A binder for this site on the TUG ubiquitin-like domain-containing protein from Onchocercidae has to reconcile several kinds of chemistry. A helical stretch mixes glutamates and lysines with a hydrophobic leucine and cysteine, while nearby loops and a strand add an aspartate, an isoleucine and an arginine. Covering the greasy parts means also accommodating charges of both signs.

The target sequence: MNSVTVICPNSRRCVVKVTPSTQLRKILEEACLKQGFDISTHHLKHQNHTLDLALPFRLTGLPNNATVEMVQSTNVVGGVPVQIHIALQVCL

The starting binder, a nanobody: EVQLVESGGGVVQPGGSLRLSCVASRILSAYSRMAWYRQTPGNQRDWLATISSGGGEDYADSVKGRFTVSRDNAKNTVYLQMNSLRPEDTALYYCRDFPGNYWGQGTLVTVSS

In silico complex, binder last:
């Protein structure tokens, strides 16, 4: 059985079952669903490399049972990437 | 864009039941999933249940067997039937239209003797 563990910005872990054909976008979607995040403002990273959400799991080079990070595309504190221009984002 | 309105919250005794409703302002897409969450003060939102447009159901372990999600597509309404309620079920309950980021205002459930 293959799974990917997603570390979310709230520090919770979300384990997502995958097959070799599972697109990474589906992994992001499940983690966002289960942890209450907005898909449109988040992406996945592994060891400081942004993952291509269009790739199926088998083409990513990720090990079985890999751990990846969900990272907000906006400016954040605590070791995630900083996007300077989004620090002024306001929720409507 | 979707507006969501939750209702059906209230005060009940332990062991009681409530049925929550979530009414959407327009027809949801065939691929939308509707989900229920709850939040207590000082804590992050917890996912509870999801129902797909085709009726597939998924539940968090903490509520499996006690809560049932259902969907009436003709009314653009999702329900959460909550049975055998416990004091730890006290929370503000939200519905969400997924994959979008549309949430209702929440409906309060208080379980206390």

Numbering runs sequentially along each chain and follows no antibody scheme. All structures here are computed, and changes in binding are judged by a prediction model's score, without laboratory measurement.

At the start, the binder's Arg33 (CDR1) and Asp58 (CDR2) form salt bridges with target Glu30 and Lys34, respectively. From CDR3, Arg96, Phe98 and Asn101 reach the helix and the following loop, and several framework residues also touch the target. Each round applies a set of swaps to the template, the best design so far, and is compared with it.

Round 1 makes Arg33Ser and Phe98Leu. The arginine pairs with target Glu30, and the phenylalanine lies against target Glu29, Cys32, Leu33 and Ile39. Predicted affinity falls steeply, and the variant is dropped. No reliable bound arrangement emerges, so new contacts cannot be read. Serine cannot form a salt bridge and leucine covers less surface; either could be responsible.

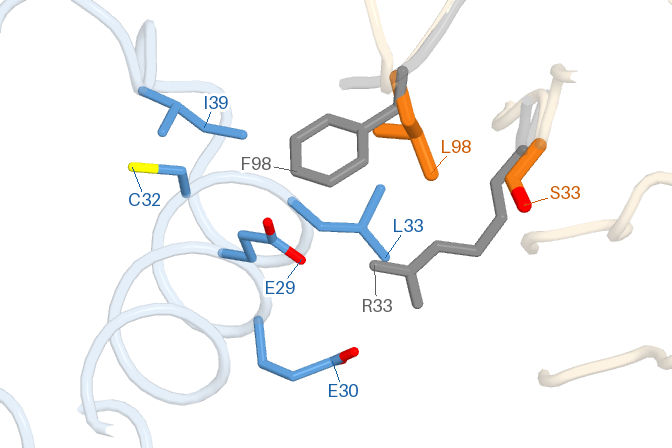
Phe98Leu and Arg33Ser on the template's pose near target Glu30 and Leu33, with old side chains gray, new ones orange and target residues blue. Only one of the repeated predictions is pictured each time, with dashes for its possible hydrogen bonds; the description keeps to bonds found in a majority of the models.

Round 2 combines Thr50Ile, Asp58Glu, Arg96Lys and Phe98Leu. Thr50, in CDR2, grazes target Leu33, Asp58 pairs with target Lys34, Arg96 hydrogen-bonds to the target backbone at Cys32 and Phe37, and Phe98 covers the hydrophobic patch. The variant is far inferior by the score, and its placement is uncertain. Lysine keeps the charge but lacks arginine's broad guanidinium group, which may be needed to span the backbone carbonyls.

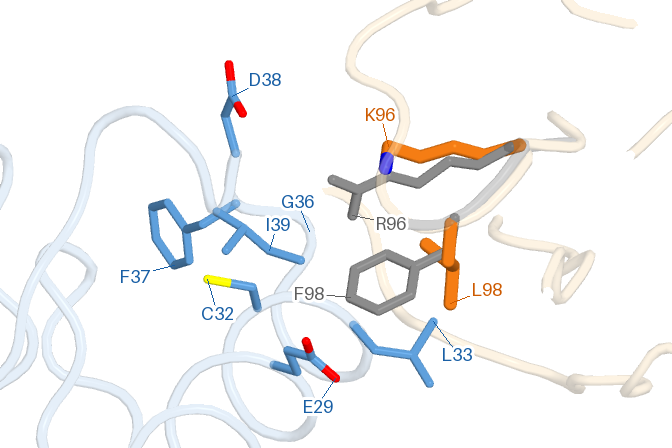
Phe98Leu and Arg96Lys on the template's pose, by target Cys32, Leu33 and Phe37.

Round 3 stays within CDR3 with Phe98Ile and Pro99Leu. Both original residues meet target Ile39, the proline only lightly. Predicted binding is greatly reduced, with no dependable model of the complex. A branched side chain may pack less well than a flat ring, and losing proline could loosen the loop.

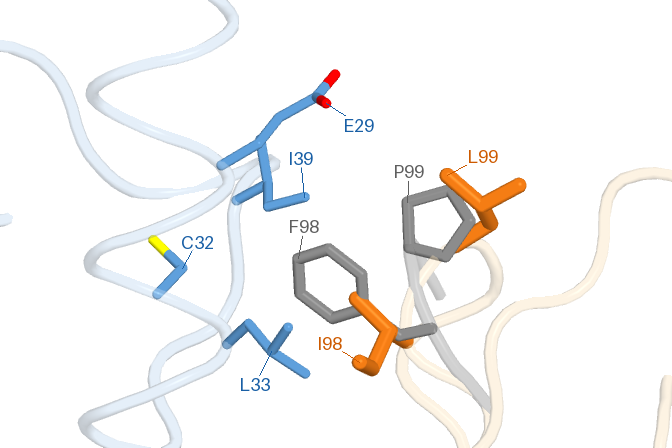
Phe98Ile and Pro99Leu on the template's pose, by target Leu33 and Ile39.

Round 4 brings Arg33Leu, Thr50Glu, Arg96His and Phe98Ile, replacing the partners of target Glu30, Leu33 and the Cys32 and Phe37 backbone. Predicted affinity decreases sharply. The model cannot settle on a pose, and with both arginines and the ring gone and an acid beside a leucine, no single cause stands out.

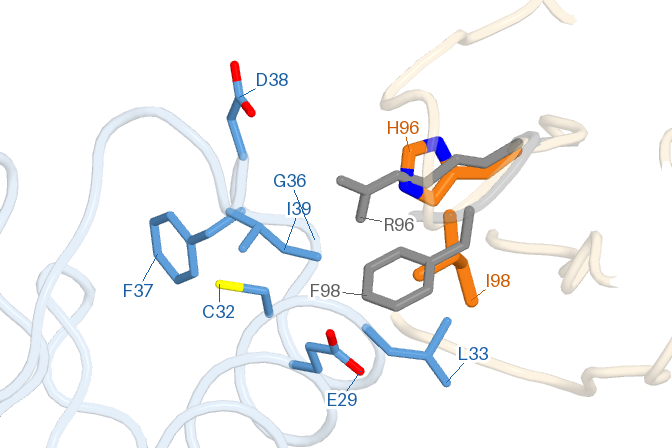
Phe98Ile and Arg96His on the template's pose, by target Cys32, Phe37 and Ile39.

In round 5 the swaps are Arg33Gln, Ala35Val, Asp58Gly and Arg96Ser. Ala35, in CDR1, brushes target Leu33, while the others supply the salt bridges to target Glu30 and Lys34 and the backbone hydrogen bonds. A large fall in predicted affinity follows, leaving the contacts unresolved. The neutral replacements probably give up too much of the polar pairing.

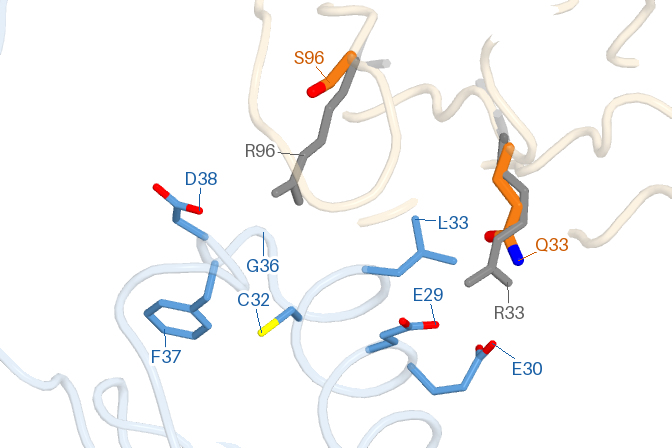
Arg33Gln and Arg96Ser on the template's pose, by target Glu30, Cys32 and Phe37.

Round 6 pairs Arg33Tyr with Arg96Lys, altering the side chains that face target Glu30 and the target backbone. By the score it is much inferior, and no trustworthy pose appears. Both newcomers can donate hydrogen bonds, but tyrosine is uncharged and lysine donates from a single nitrogen, which may not be enough.

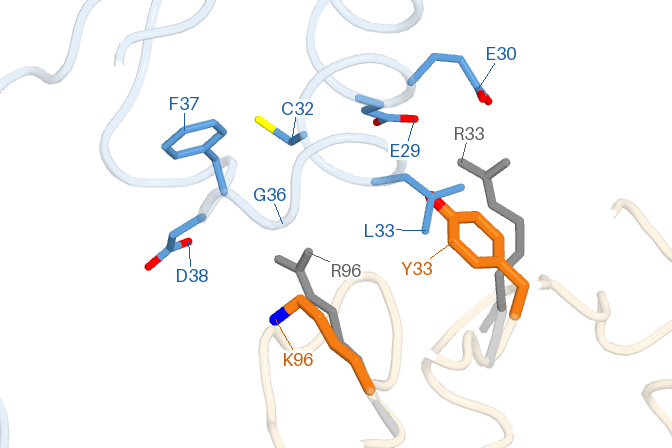
Arg33Tyr and Arg96Lys on the template's pose, by target Glu30, Cys32 and Phe37.

Round 7 tries Leu28Ile, Arg33Met, Ser53Lys and Pro99Leu. Leu28 (CDR1) and Ser53 (CDR2) have no lasting target contact, Arg33 pairs with target Glu30, and Pro99 skims target Ile39. Predicted binding is heavily reduced, and the docking is uncertain. Methionine is long like arginine but neutral, so the missing salt bridge is a plausible cause.

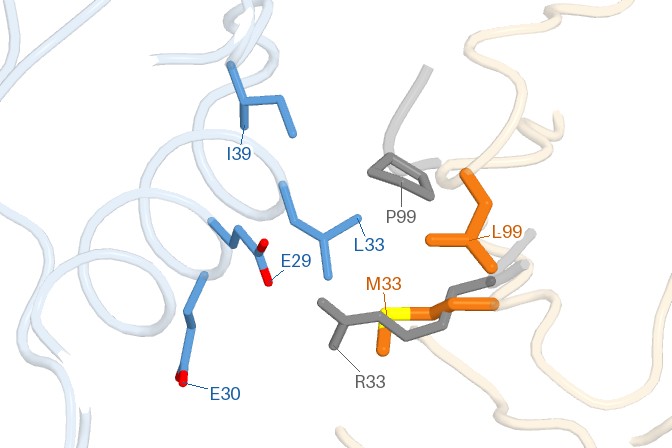
Arg33Met and Pro99Leu, with target Glu30, Leu33 and Ile39.

Round 8 makes Arg96His and Asn101Ser. Arg96 binds the target backbone, and Asn101 rests against target Asp38 and hydrogen-bonds to it. Predicted affinity falls a long way, without a credible pose. Both replacements are shorter and may fail to reach the target loop.

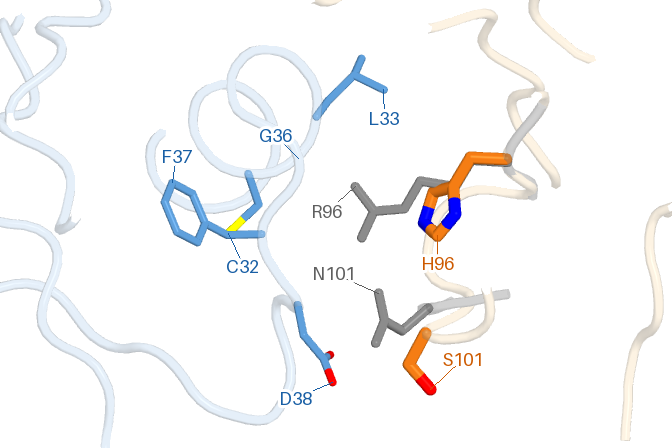
Arg96His and Asn101Ser on the template's pose, by target Cys32, Phe37 and Asp38.

Round 9 revisits those partners of target Cys32, Phe37 and Asp38 with Arg96Thr and Asn101Phe. The decrease in predicted affinity is large, and the binder has no clear placement. Threonine probably falls short of the backbone, and phenylalanine has no hydrogen bond to offer an aspartate.

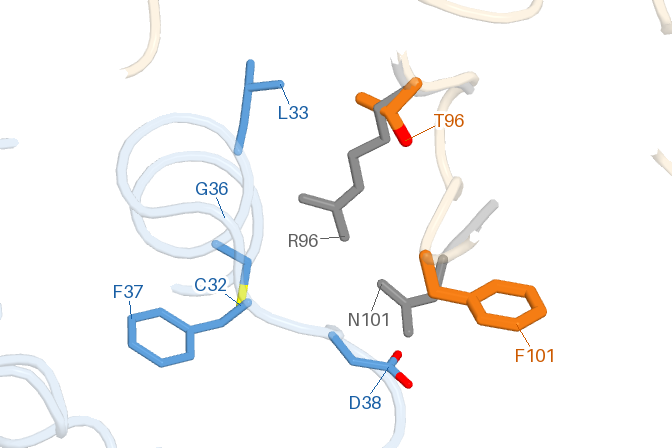
Asn101Phe and Arg96Thr on the template's pose, by target Cys32, Phe37 and Asp38.

Round 10 introduces Thr50Ile, Asp58Thr, Phe98Trp and Pro99Gly, at positions that touch target Leu33, Lys34 and the patch around Ile39. The result is far inferior by the score, with no reliable pose to inspect. Tryptophan may be too bulky, though the lost salt bridge and a more flexible loop are also candidates.

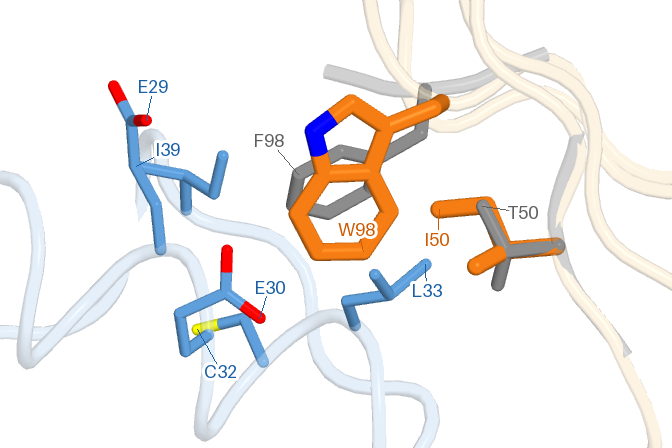
Phe98Trp and Thr50Ile on the template's pose, by target Cys32, Leu33 and Ile39.

Round 11 makes Leu28Ile and Thr50Asn. Leu28 has no regular partner on the target, and Thr50 lightly touches target Leu33. Predicted affinity rises, and this design becomes the template. Ile28 still makes no stable contact, Asn50 brushes target Leu33 and Lys34, and the binder's Arg33 now lies against target Leu33. Asparagine may suit this border between greasy and charged surface and let Arg33 settle closer, but the two swaps cannot be separated.

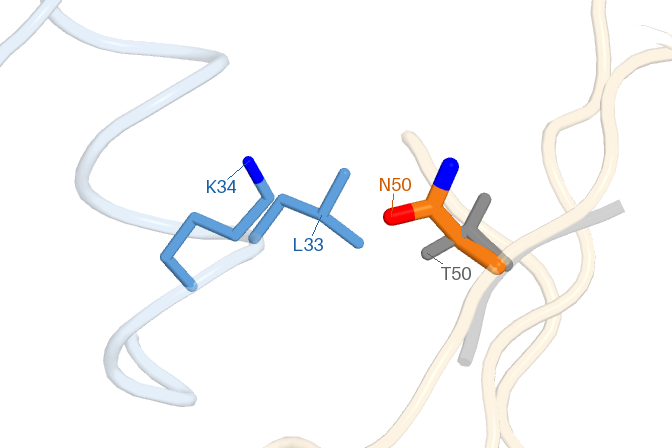
Thr50Asn, with target Leu33 and Lys34.

Round 12 tries Arg33Lys, Asn50Ser, Arg96Tyr and Phe98Tyr. The outgoing residues meet target Glu30, Leu33, Lys34, the Cys32 and Phe37 backbone, and Ile39. Predicted binding is sharply reduced, and no convincing complex forms in the model. Retaining a positive charge at 33 and a ring at 98 does not preserve the pose here, although the loss of Arg96 could account for that.

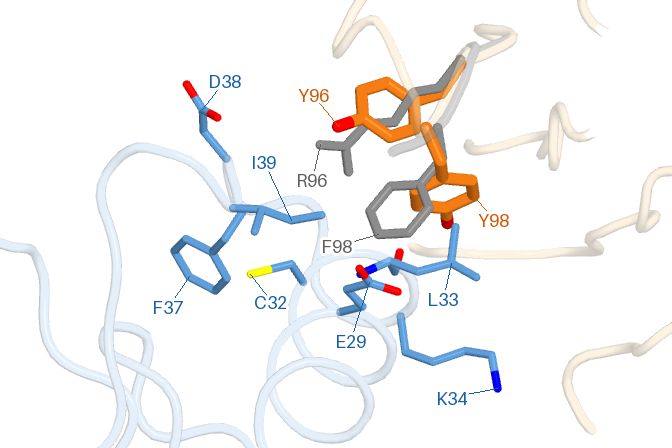
Phe98Tyr and Arg96Tyr on the template's pose, by target Cys32, Leu33 and Phe37.

Round 13 applies Arg96Asp and Phe98Ile to the residues that hold the target backbone and cover target Leu33. Predicted affinity decreases greatly, and the pose is left undetermined. Aspartate cannot donate hydrogen bonds to carbonyls and may be repelled by target Asp38, while isoleucine again removes the ring.

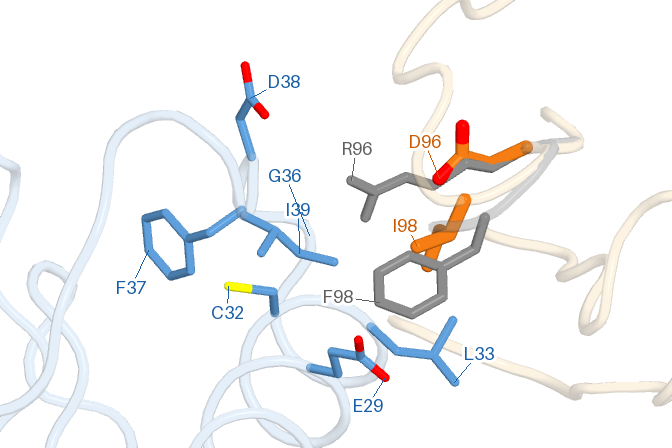
Phe98Ile and Arg96Asp on the template's pose, by target Cys32, Phe37 and Asp38.

Round 14 combines Arg33Ser, Ala35Ile, Phe98Met and Asn101Ala. The first three positions surround target Leu33, Arg33 also pairs with target Glu30, and Asn101 binds target Asp38. Predicted affinity falls far below the template's, with no usable pose. Lost polar contacts and reshaped packing probably both contribute.

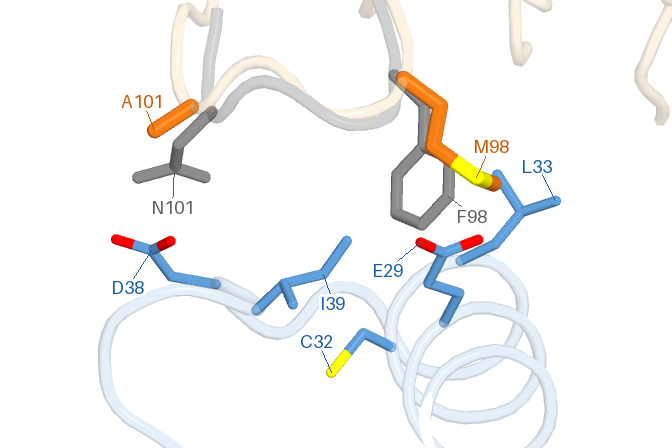
Phe98Met and Asn101Ala on the template's pose, by target Leu33, Asp38 and Ile39.

Round 15 makes Ala30Ser and Met34Arg in CDR1, and Gly54Ser and Asp58Glu in CDR2. Of the old residues, only Asp58 consistently touches the target, pairing with its Lys34. Predicted affinity increases, and all four swaps enter the template. Glu58 keeps the salt bridge and the other three remain out of steady contact. Like charges also draw near, with Glu58 close to target Glu30 and Arg33 close to target Lys26, so the contacts do not explain the gain. Asp58Glu also appears in round 2, whose loss may therefore stem from its other swaps.

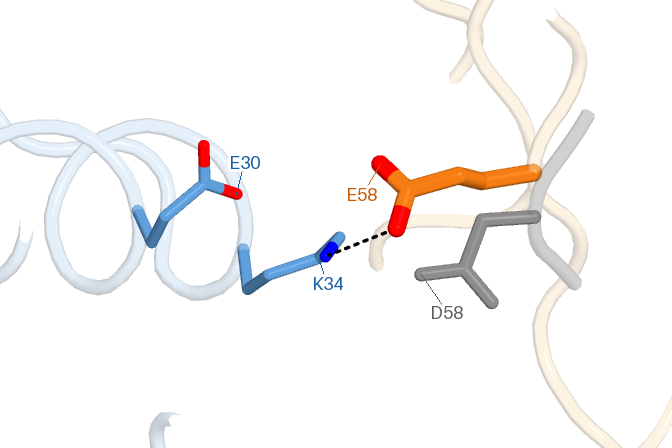
Asp58Glu, with target Glu30 and Lys34.

Round 16 tests Arg33Asp and Asn101Ile. Arg33 pairs with target Glu30, lies on target Leu33 and sits near target Lys26, while Asn101 binds target Asp38. The variant is markedly inferior by the score and cannot be placed with confidence. An acid might suit the lysine, but it would face the glutamate, and isoleucine gives up the hydrogen bond.

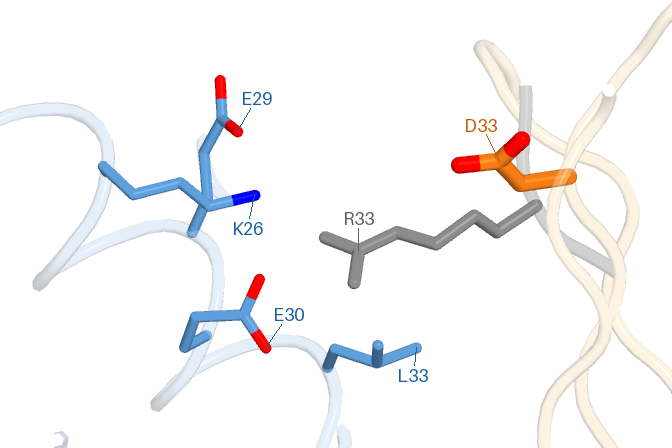
Arg33Asp on the template's pose, by target Lys26, Glu30 and Leu33.

Round 17 makes Arg96Pro and Pro99Ser, changing the backbone-binding arginine and the proline beside target Ile39. Predicted binding is much reduced, and the model offers no firm pose. Proline cannot donate hydrogen bonds, and relocating it may also reshape CDR3.

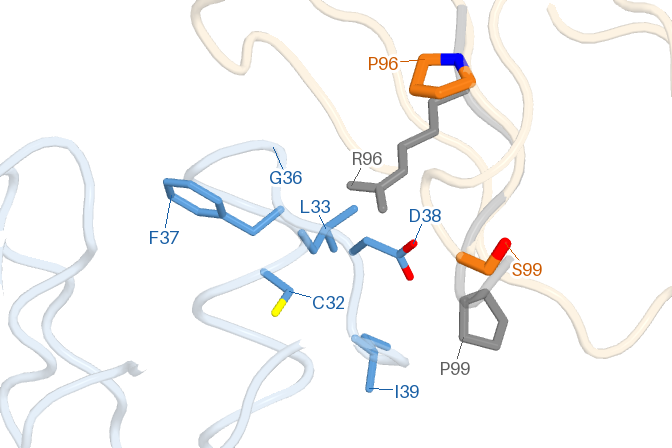
Arg96Pro and Pro99Ser on the template's pose, by target Cys32, Phe37 and Ile39.

Round 18 brings Arg33Tyr, Glu58Ile, Phe98Val and Asn101Pro, replacing the partners of target Glu30, Lys34, the Leu33 patch and Asp38. Predicted affinity falls sharply, and no contacts can be assigned. The likely reason is that charge pairing, packing and hydrogen bonding are all weakened together.

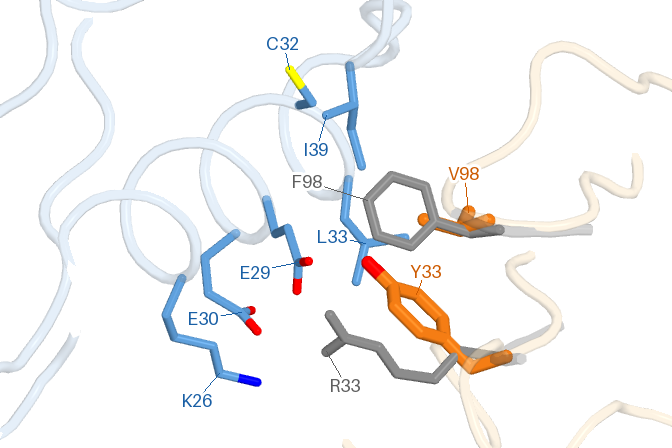
Arg33Tyr and Phe98Val on the template's pose, by target Glu30, Leu33 and Ile39.

Round 19 makes Asn50Thr, Ser54Lys, Gly56Thr and Glu58Asp, all in CDR2. Asn50 grazes target Leu33 and Lys34, Glu58 pairs with target Lys34 near Glu30, and Ser54 and Gly56 have no consistent contact. Predicted affinity decreases steeply, so the template stays. Here a pose survives: Thr50 presses on target Leu33, Asp58 keeps the salt bridge, and Lys54 and Thr56 stay clear. The binder's Arg33 loses its packing on target Leu33, and both like-charge approaches disappear. That lost packing mirrors round 11 and may matter, though the swaps at 54 and 56 could also disturb the loop.

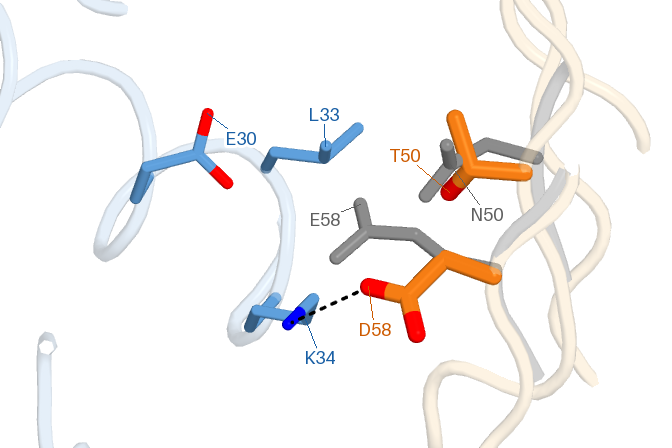
Glu58Asp and Asn50Thr, with target Glu30, Leu33 and Lys34.

The best design overall comes from round 15 and carries Leu28Ile, Ala30Ser, Met34Arg, Thr50Asn, Gly54Ser and Asp58Glu. It is far superior to the start by the score, although its predicted interface is only moderately confident.

Its sequence: EVQLVESGGGVVQPGGSLRLSCVASRIISSYSRRAWYRQTPGNQRDWLANISSSGGEEYADSVKGRFTVSRDNAKNTVYLQMNSLRPEDTALYYCRDFPGNYWGQGTLVTVSS

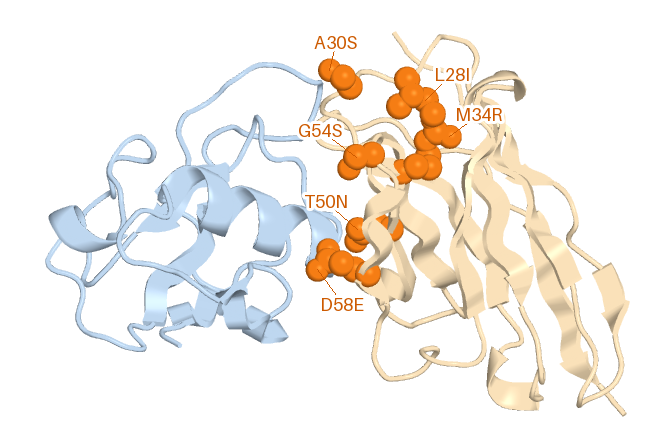
The whole final complex, with the target pale blue, the binder pale orange and side chains that differ from the start as orange spheres.

For this target, the predictions favor a binder with arginine at 33 to pair with target Glu30, arginine at 96 to bind the target backbone at Cys32 and Phe37, and phenylalanine at 98 to cover target Glu29, Cys32, Leu33 and Ile39. Every variant that alters any of these loses its pose, though none is changed alone. Around them, the favored design has an acid at 58 for target Lys34, asparagine at 101 for target Asp38, and asparagine at 50, which accompanies closer packing of Arg33 on target Leu33.

The binder's framework, never varied, completes the modelled interface. Gln44, Arg45 and Asp46 engage target Arg12, and Gln44 also binds target Asn10. Tyr37 hydrogen-bonds to the backbone of target Leu33, while Trp47 and Trp103 rest on target Lys34 and Gly36, respectively. The predictions argue against replacing the two central arginines or the phenylalanine, even with similar residues, and against removing a salt bridge just to relieve a nearby like charge. They leave more room for change at the rim, in CDR1 and CDR2, although swaps there can also be costly.